A binder to this site on the excisionase-family DNA binding domain from Faecalibacterium faced a mixed chemical problem: covering exposed leucine, methionine and tryptophan side chains while accommodating the charged and polar groups around them. All binding outcomes and structures described here came from computational prediction, not from measurement.

Target sequence: MIIHEEPSPNSVSSPVSTAKDSRCYTVEDLMEMLLLSRPTVYRLLKQNEFRWFKVSGAYRISKASFEAWLNDGTVERNPAV

Starting nanobody sequence: QVQLVETGGGSVQAGDSLTLSCAASERIDRIAIVGWYRQVPGKEREPVAALIIARGLTNYADSVEGRFTISRDNAKNTMYLRMSSLKPEDTAVYYCAAIYRDPFGEYLIYWGQGTQVTVSS

The two are predicted to dock like this:
């Protein structure tokens, strides 16, 4: 996804880059998508309106859960294209 | 490719109001999130306001809470930032941004080119 700054950053990819979890966003992804500061994203996460978890101290946000929340909790609020 | 064009910037006095506009080249009813960032030269770009369209949920930076209002007009395909009680600290280049859901369900972020706002004391 473009919001992840996408997978194209292959030029900086090194063997030590962790594989991107295509089913999760990071806090920085949410900062870009929601146009919010980092503290505000943490405040939003604390409301627990969509699923997230921590792995080794890093937040991982379920894309499916977050996108459902973004669309007002429904899978479809207008016809699919 | 979605294009965003900011207008409405300019020079005003402290205490004045100013409304920024952001016209989108695609239908605004596919926008998931609209927002505004600002940047002072030499500093990092900071978020100012955001609107999650489907939820009607707005968020503002603490420094502008109560003074700025984000909104949209679907008929004109345009998003707005109404700025009141402007302070010299609000001087910056303001960028609009939009996150679109394309026809394939992918979420894409687009940025405008920026418009200068200068507030003199």
């Amino acid at each position: 996804m473009i919001i992840h700054e996408e997978p194209s950053p292959n030029s900086v990819s090194s063997p030590v880059s962790t594989a991107k979890d295509s089913r999760c966003y990071t806090v920085e992804d949410l900062m870009e998508m929601l146009l919010l500061s980092r503290p505000t994203v943490y405040r939003l996460l604390k409301q627990n309106e969509f699923r997230w978890f921590k792995v080794s101290g890093a937040y991982r946000i379920s894309k499916a859960s977050f996108e459902a929340w973004l669309n007002d909790g429904t899978v479809e609020r207008n016809p699919a294209v | 490719q979605v294009q965003l064009v900011e207008t409405g910037g300019g020079s005003v006095q402290a205490g004045d109001s100013l409304t920024l506009s952001c016209a989108a080249s695609e239908r605004i009813d596919r926008i998931a999130i609209v927002g505004w960032y600002r940047q002072v030269p030499g500093k990092e770009r900071e978020p100012v306001a955001a609107l999650i369209i489907a939820r009607g949920l707005t968020n503002y930076a603490d420094s502008v809470e109560g003074r700025f209002t984000i909104s949209r007009d679907n008929a004109k395909n345009t998003m707005y930032l109404r700025m009141s009680s402007l302070k010299p600290e609000d001087t910056a280049v303001y960028y609009c941004a939009a996150i679109y859901r394309d026809p394939f369900g992918e979420y894409l972020i687009y940025w405008g080119q920026g418009t200068q706002v200068t507030v003199s004391s």

Residues are numbered sequentially along each chain, without an antibody numbering scheme. At the start, the binder's Ile33 and Ile52 both lay against target Leu34 and Leu70, while its Tyr37, Pro47 and Ala50 surrounded target Leu35. Binder Arg55 formed salt bridges with target Glu49 and Asp72.

## Design 1: G35L and A54F

G35L with A54F was predicted to impair binding relative to the starting design. Binder Gly35 had grazed target Leu35, and binder Ala54 had rested on target Asn71 and Asp72. The variant had no reliable pose, possibly because one or both larger side chains lacked room.

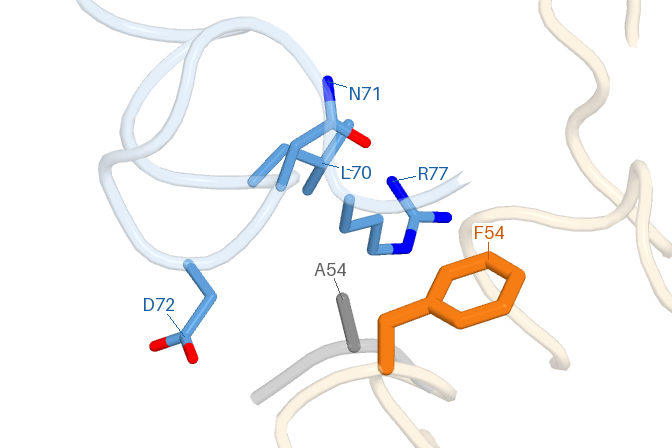
A54F near target Leu70, Asn71, Asp72 and Arg77, with the old side chain gray, the new one orange and target residues blue. In every panel, a dashed line is a polar contact in that particular model; a bond that most other predictions lack is treated as absent in the text.

## Design 2: I52N and A97V

With I52N and A97V, the modelled interface deteriorated. Binder Ile52 had packed against target Leu34, Trp69 and Leu70, whereas binder Ala97 only brushed target Leu35. No dependable pose emerged. A polar amide probably suited that hydrophobic cluster poorly, although A97V may have contributed.

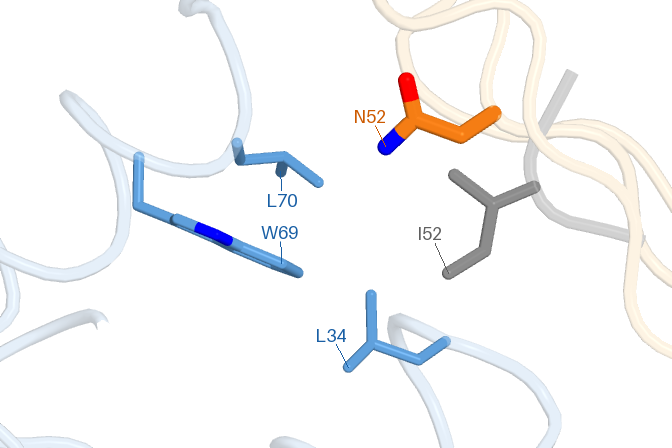
I52N beside target Leu34, Trp69 and Leu70.

## Design 3: V34I and A54Q

V34I and A54Q left predicted binding about the same. Binder residue 34 remained marginal to target Leu35. The new Gln54 kept the contact with target Asn71 but not Asp72, suggesting that this polar edge could accept a flexible side chain.

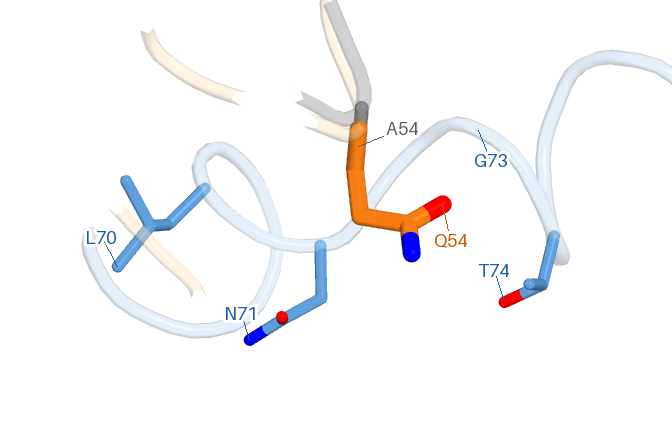
A54Q with target Leu70, Asn71, Gly73 and Thr74.

## Design 4: V34I

V34I alone also made no appreciable difference to the modelled interface. Binder Val34 had scarcely reached target Leu35, and isoleucine made no persistent contact. Taken with the previous design, this implied that A54Q was roughly neutral too.

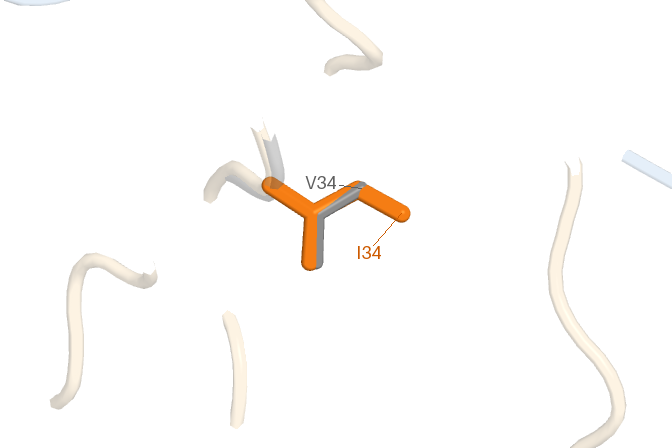
V34I, with no target residue close enough to be drawn.

## Design 5: L57F and L108E

The design carrying L57F and L108E was less likely to bind, by the model. Binder Leu57 had lain against target Trp69, while binder Leu108 had no regular partner. The variant could not be placed with confidence, leaving either the rigid ring or the added charge as a possible cause.

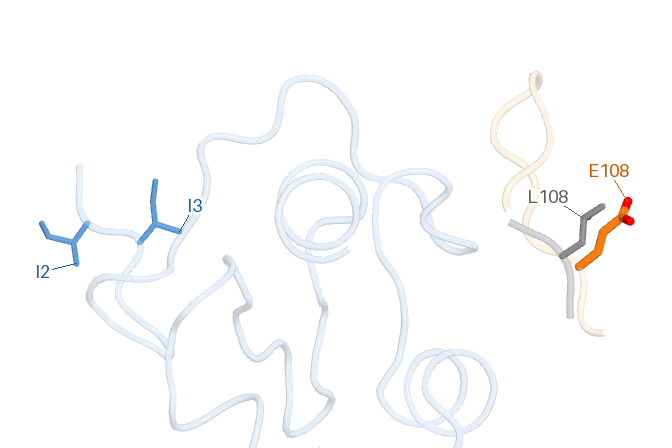
L108E with target Ile2 and Ile3.

## Design 6: R55Y

R55Y was predicted to impair binding. Besides its two salt bridges, binder Arg55 had packed against target Trp69 and hydrogen-bonded to its backbone. Tyrosine gave no reliable pose, plausibly because a neutral ring could not replace a long cationic side chain beside two carboxylates.

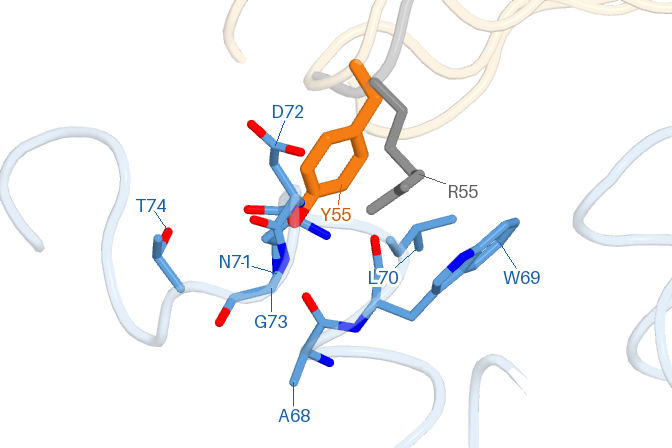
R55Y beside the target segment from Ala68 to Thr74.

## Design 7: G35D and A50K

The modelled interface deteriorated with G35D and A50K, and no clear pose remained. Both binder positions had adjoined target Leu35, the glycine only lightly. Burying charges against a leucine was probably costly, though the two mutations could not be separated.

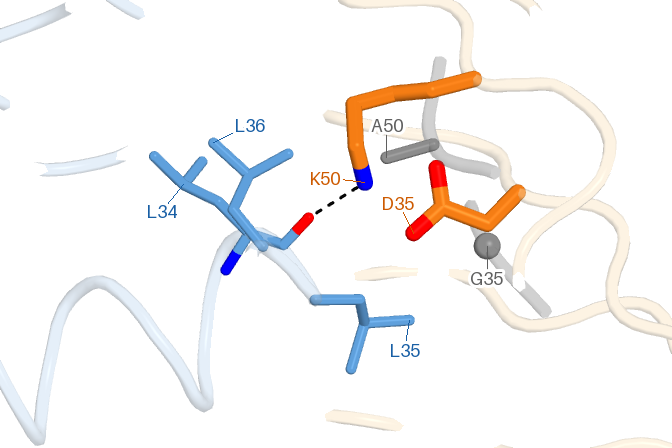
A50K and G35D near target Leu34, Leu35 and Leu36.

## Design 8: I52L and L108T

I52L with L108T left predicted binding essentially unchanged. Binder Leu52 retained target Leu34 and Trp69 but lost Leu70, and binder residue 108 still had no steady partner. As the pose shifted, binder Ile99 gained target Leu35 and binder Leu57 left target Trp69, changes that may have offset each other. The starting nanobody remained the best design so far.

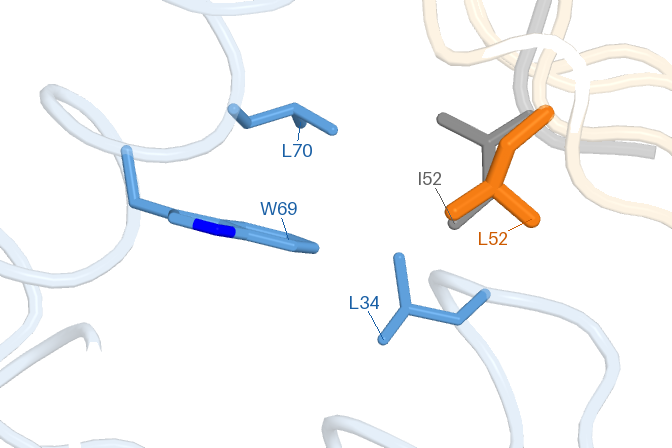
I52L against target Leu34, Trp69 and Leu70.

## Design 9: D29S and A50M

D29S and A50M were predicted to improve binding greatly, and both were carried forward. Binder residue 29 made no lasting contact before or after. Binder Ala50 had touched target Leu35, whereas methionine reached target Leu36.

In the shifted pose, binder Tyr37 hydrogen-bonded to the backbone of target Leu35, binder Asn59 traded target Leu36 for a hydrogen bond with Arg43, and binder Ile52 moved from target Leu34 to Leu44. Binder Pro47 lost target Leu35. Fuller nonpolar packing by methionine was a plausible explanation for the gain, but neither mutation was tested alone.

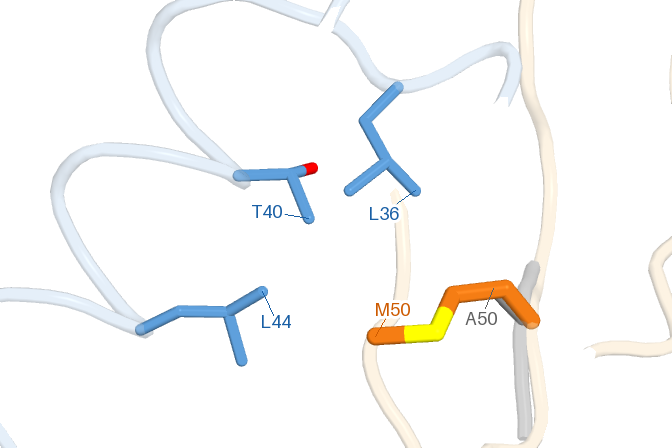
A50M with target Leu36, Thr40 and Leu44.

## Design 10: R55E and I109W

Against the new best design so far, R55E with I109W was far less likely to bind, by the model, and lacked a credible pose. Binder Arg55 had engaged target Trp69 and Asp72, and binder Ile109 had touched target Leu35. Glutamate may have been repelled by the aspartate, and tryptophan may have crowded the leucine.

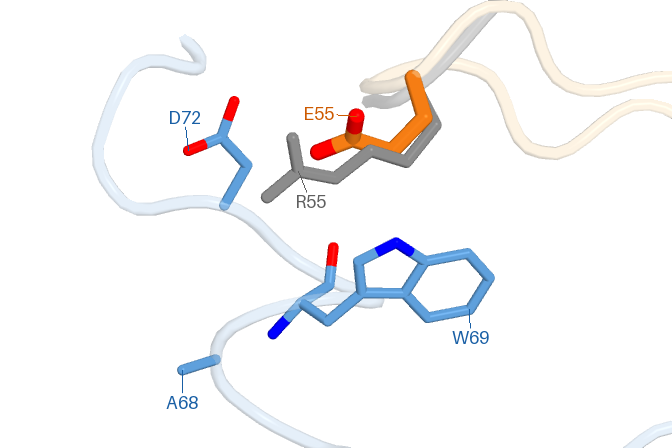
R55E near target Ala68, Trp69 and Asp72.

## Design 11: A32S and M50A

With A32S and M50A, the modelled interface deteriorated sharply, leaving no reliable pose. Binder Ala32 had packed on target Leu70, and binder Met50 on target Leu36. The result fitted a useful role for methionine, but placing a hydroxyl beside a leucine could also have mattered.

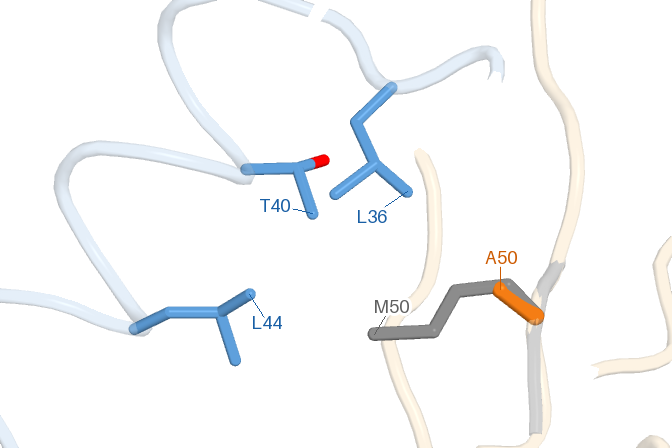
M50A with target Leu36, Thr40 and Leu44.

## Design 12: R55Y and Y107I

R55Y with Y107I was predicted to impair binding severely, and the pose became uncertain. Binder Tyr107 had covered target Met33, Leu34, Glu67 and Leu70 and hydrogen-bonded to Glu67 and Asn71. Isoleucine offered neither ring nor hydroxyl. However, R55Y, which removed the salt bridge to target Asp72, had already been unfavorable alone, so the share due to Y107I was unclear.

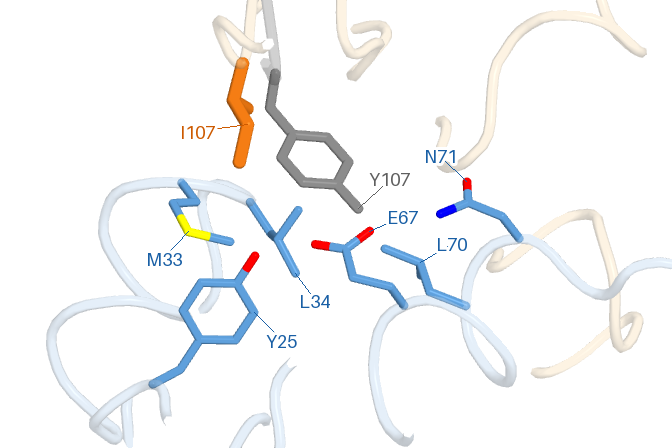
Y107I among target Tyr25, Met33, Leu34, Glu67, Leu70 and Asn71.

## Design 13: R55K and R101K

R55K and R101K made the design less likely to bind, by the model. Binder Lys101 preserved the salt bridge to target Glu67. Binder Lys55 kept the contacts with target Trp69 but replaced the Asp72 salt bridge with a backbone hydrogen bond. The pose shifted, adding packing on target Met33, Leu34 and Leu36 but losing the Leu44 contact and the hydrogen bonds to Leu35 and Arg43. Positive charge alone was apparently insufficient at one or both positions.

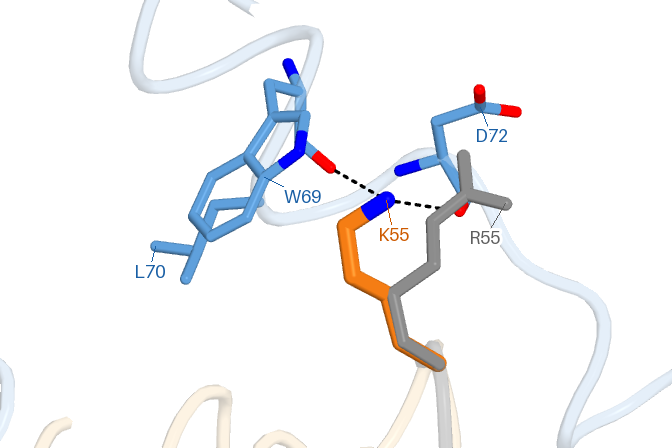
R55K beside target Trp69, Leu70 and Asp72.

## Design 14: I33V

The modelled interface improved with I33V, which was retained. Binder Ile33 had contacted target Leu34 and Leu70; valine contacted Leu34 and Leu35. Binder Met50 and Ile52 also gained target Leu34, while binder Arg55 switched its salt bridge from target Asp72 to Glu49. The Leu44 contact and the hydrogen bond to the target Leu35 backbone were lost. Removing one carbon may have let the binder settle better around target Leu34.

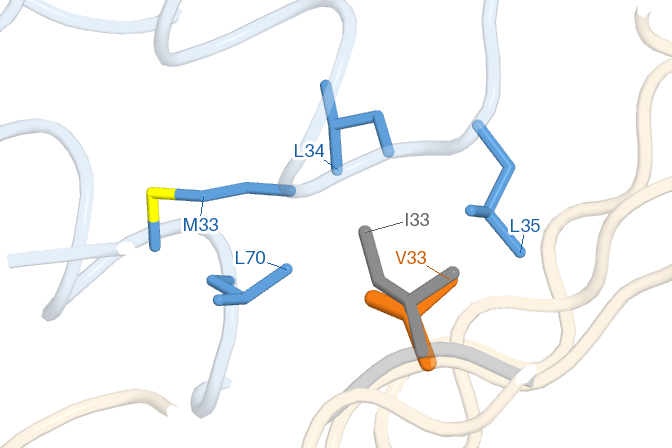
I33V with target Met33, Leu34, Leu35 and Leu70.

## Design 15: I99V and R101L

I99V and R101L were predicted to improve binding further, and joined the best design so far. Binder Val99 kept the contacts with target Met33 and Leu35. Binder Arg101 had by then been hydrogen-bonded to target Asn71; leucine instead packed on target Met33 and Glu67.

The pose shifted again. Binder Tyr107 left target Glu67, Leu70 and Asn71 and hydrogen-bonded to target Asp29, the binder's Gly105 backbone bonded to target Tyr25, and binder Arg55 gained target Leu70. Better burial of target Met33 may have helped, although neither mutation was isolated.

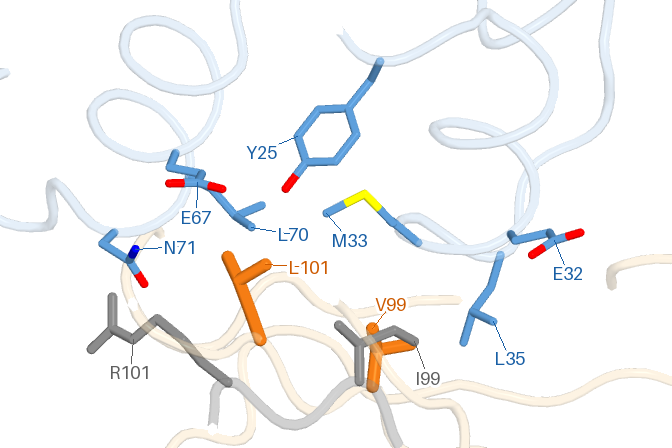
I99V and R101L with target Tyr25, Glu32, Met33, Leu35, Glu67, Leu70 and Asn71.

## Design 16: L57F and V99P

With L57F and V99P, the design was much less likely to bind, by the model, and no trustworthy pose was found. Binder Leu57 had touched target Val81, and binder Val99 target Met33 and Leu35. Proline may have distorted CDR3, but L57F had now appeared in two unfavorable pairs and could also have been responsible.

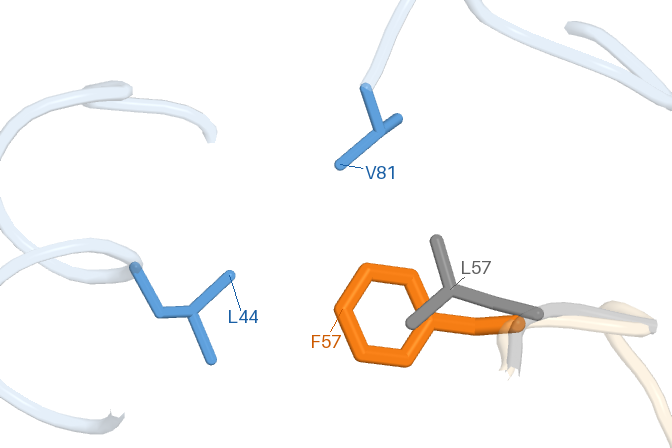
L57F near target Leu44 and Val81.

## The overall best design

Design 15 was the best overall, carrying D29S, I33V, A50M, I99V and R101L. Its interface was confidently modelled, and its predicted binding was far better than at the start.

Final sequence: QVQLVETGGGSVQAGDSLTLSCAASERISRIAVVGWYRQVPGKEREPVAMLIIARGLTNYADSVEGRFTISRDNAKNTMYLRMSSLKPEDTAVYYCAAVYLDPFGEYLIYWGQGTQVTVSS

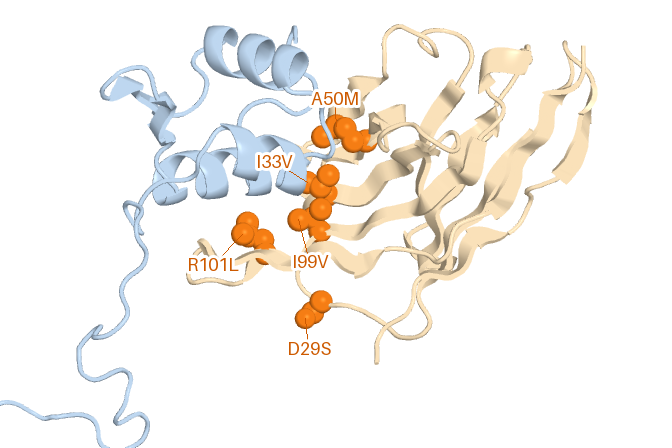
The final complex, with the target pale blue, the binder pale orange and side chains that differ from the start as orange spheres.

The predictions favored closely fitted nonpolar side chains over target Met33, Leu34, Leu35, Leu36, Trp69 and Leu70. In the binder, that meant valine at 33 and 99, methionine at 50, isoleucine at 52 (where leucine appeared tolerated) and leucine at 101, supported by framework Tyr37 and Pro47. At the polar rim, they favored keeping binder Arg55 against target Trp69 and a nearby carboxylate, and binder Tyr107, which finally hydrogen-bonded to target Asp29 and Glu32.

They disfavored replacing binder Arg55 and, on the weaker evidence of paired mutations, charges beside target Leu35, polar groups at binder positions 32 and 52, bulky additions at 35, 54, 57 and 109, and proline at 99.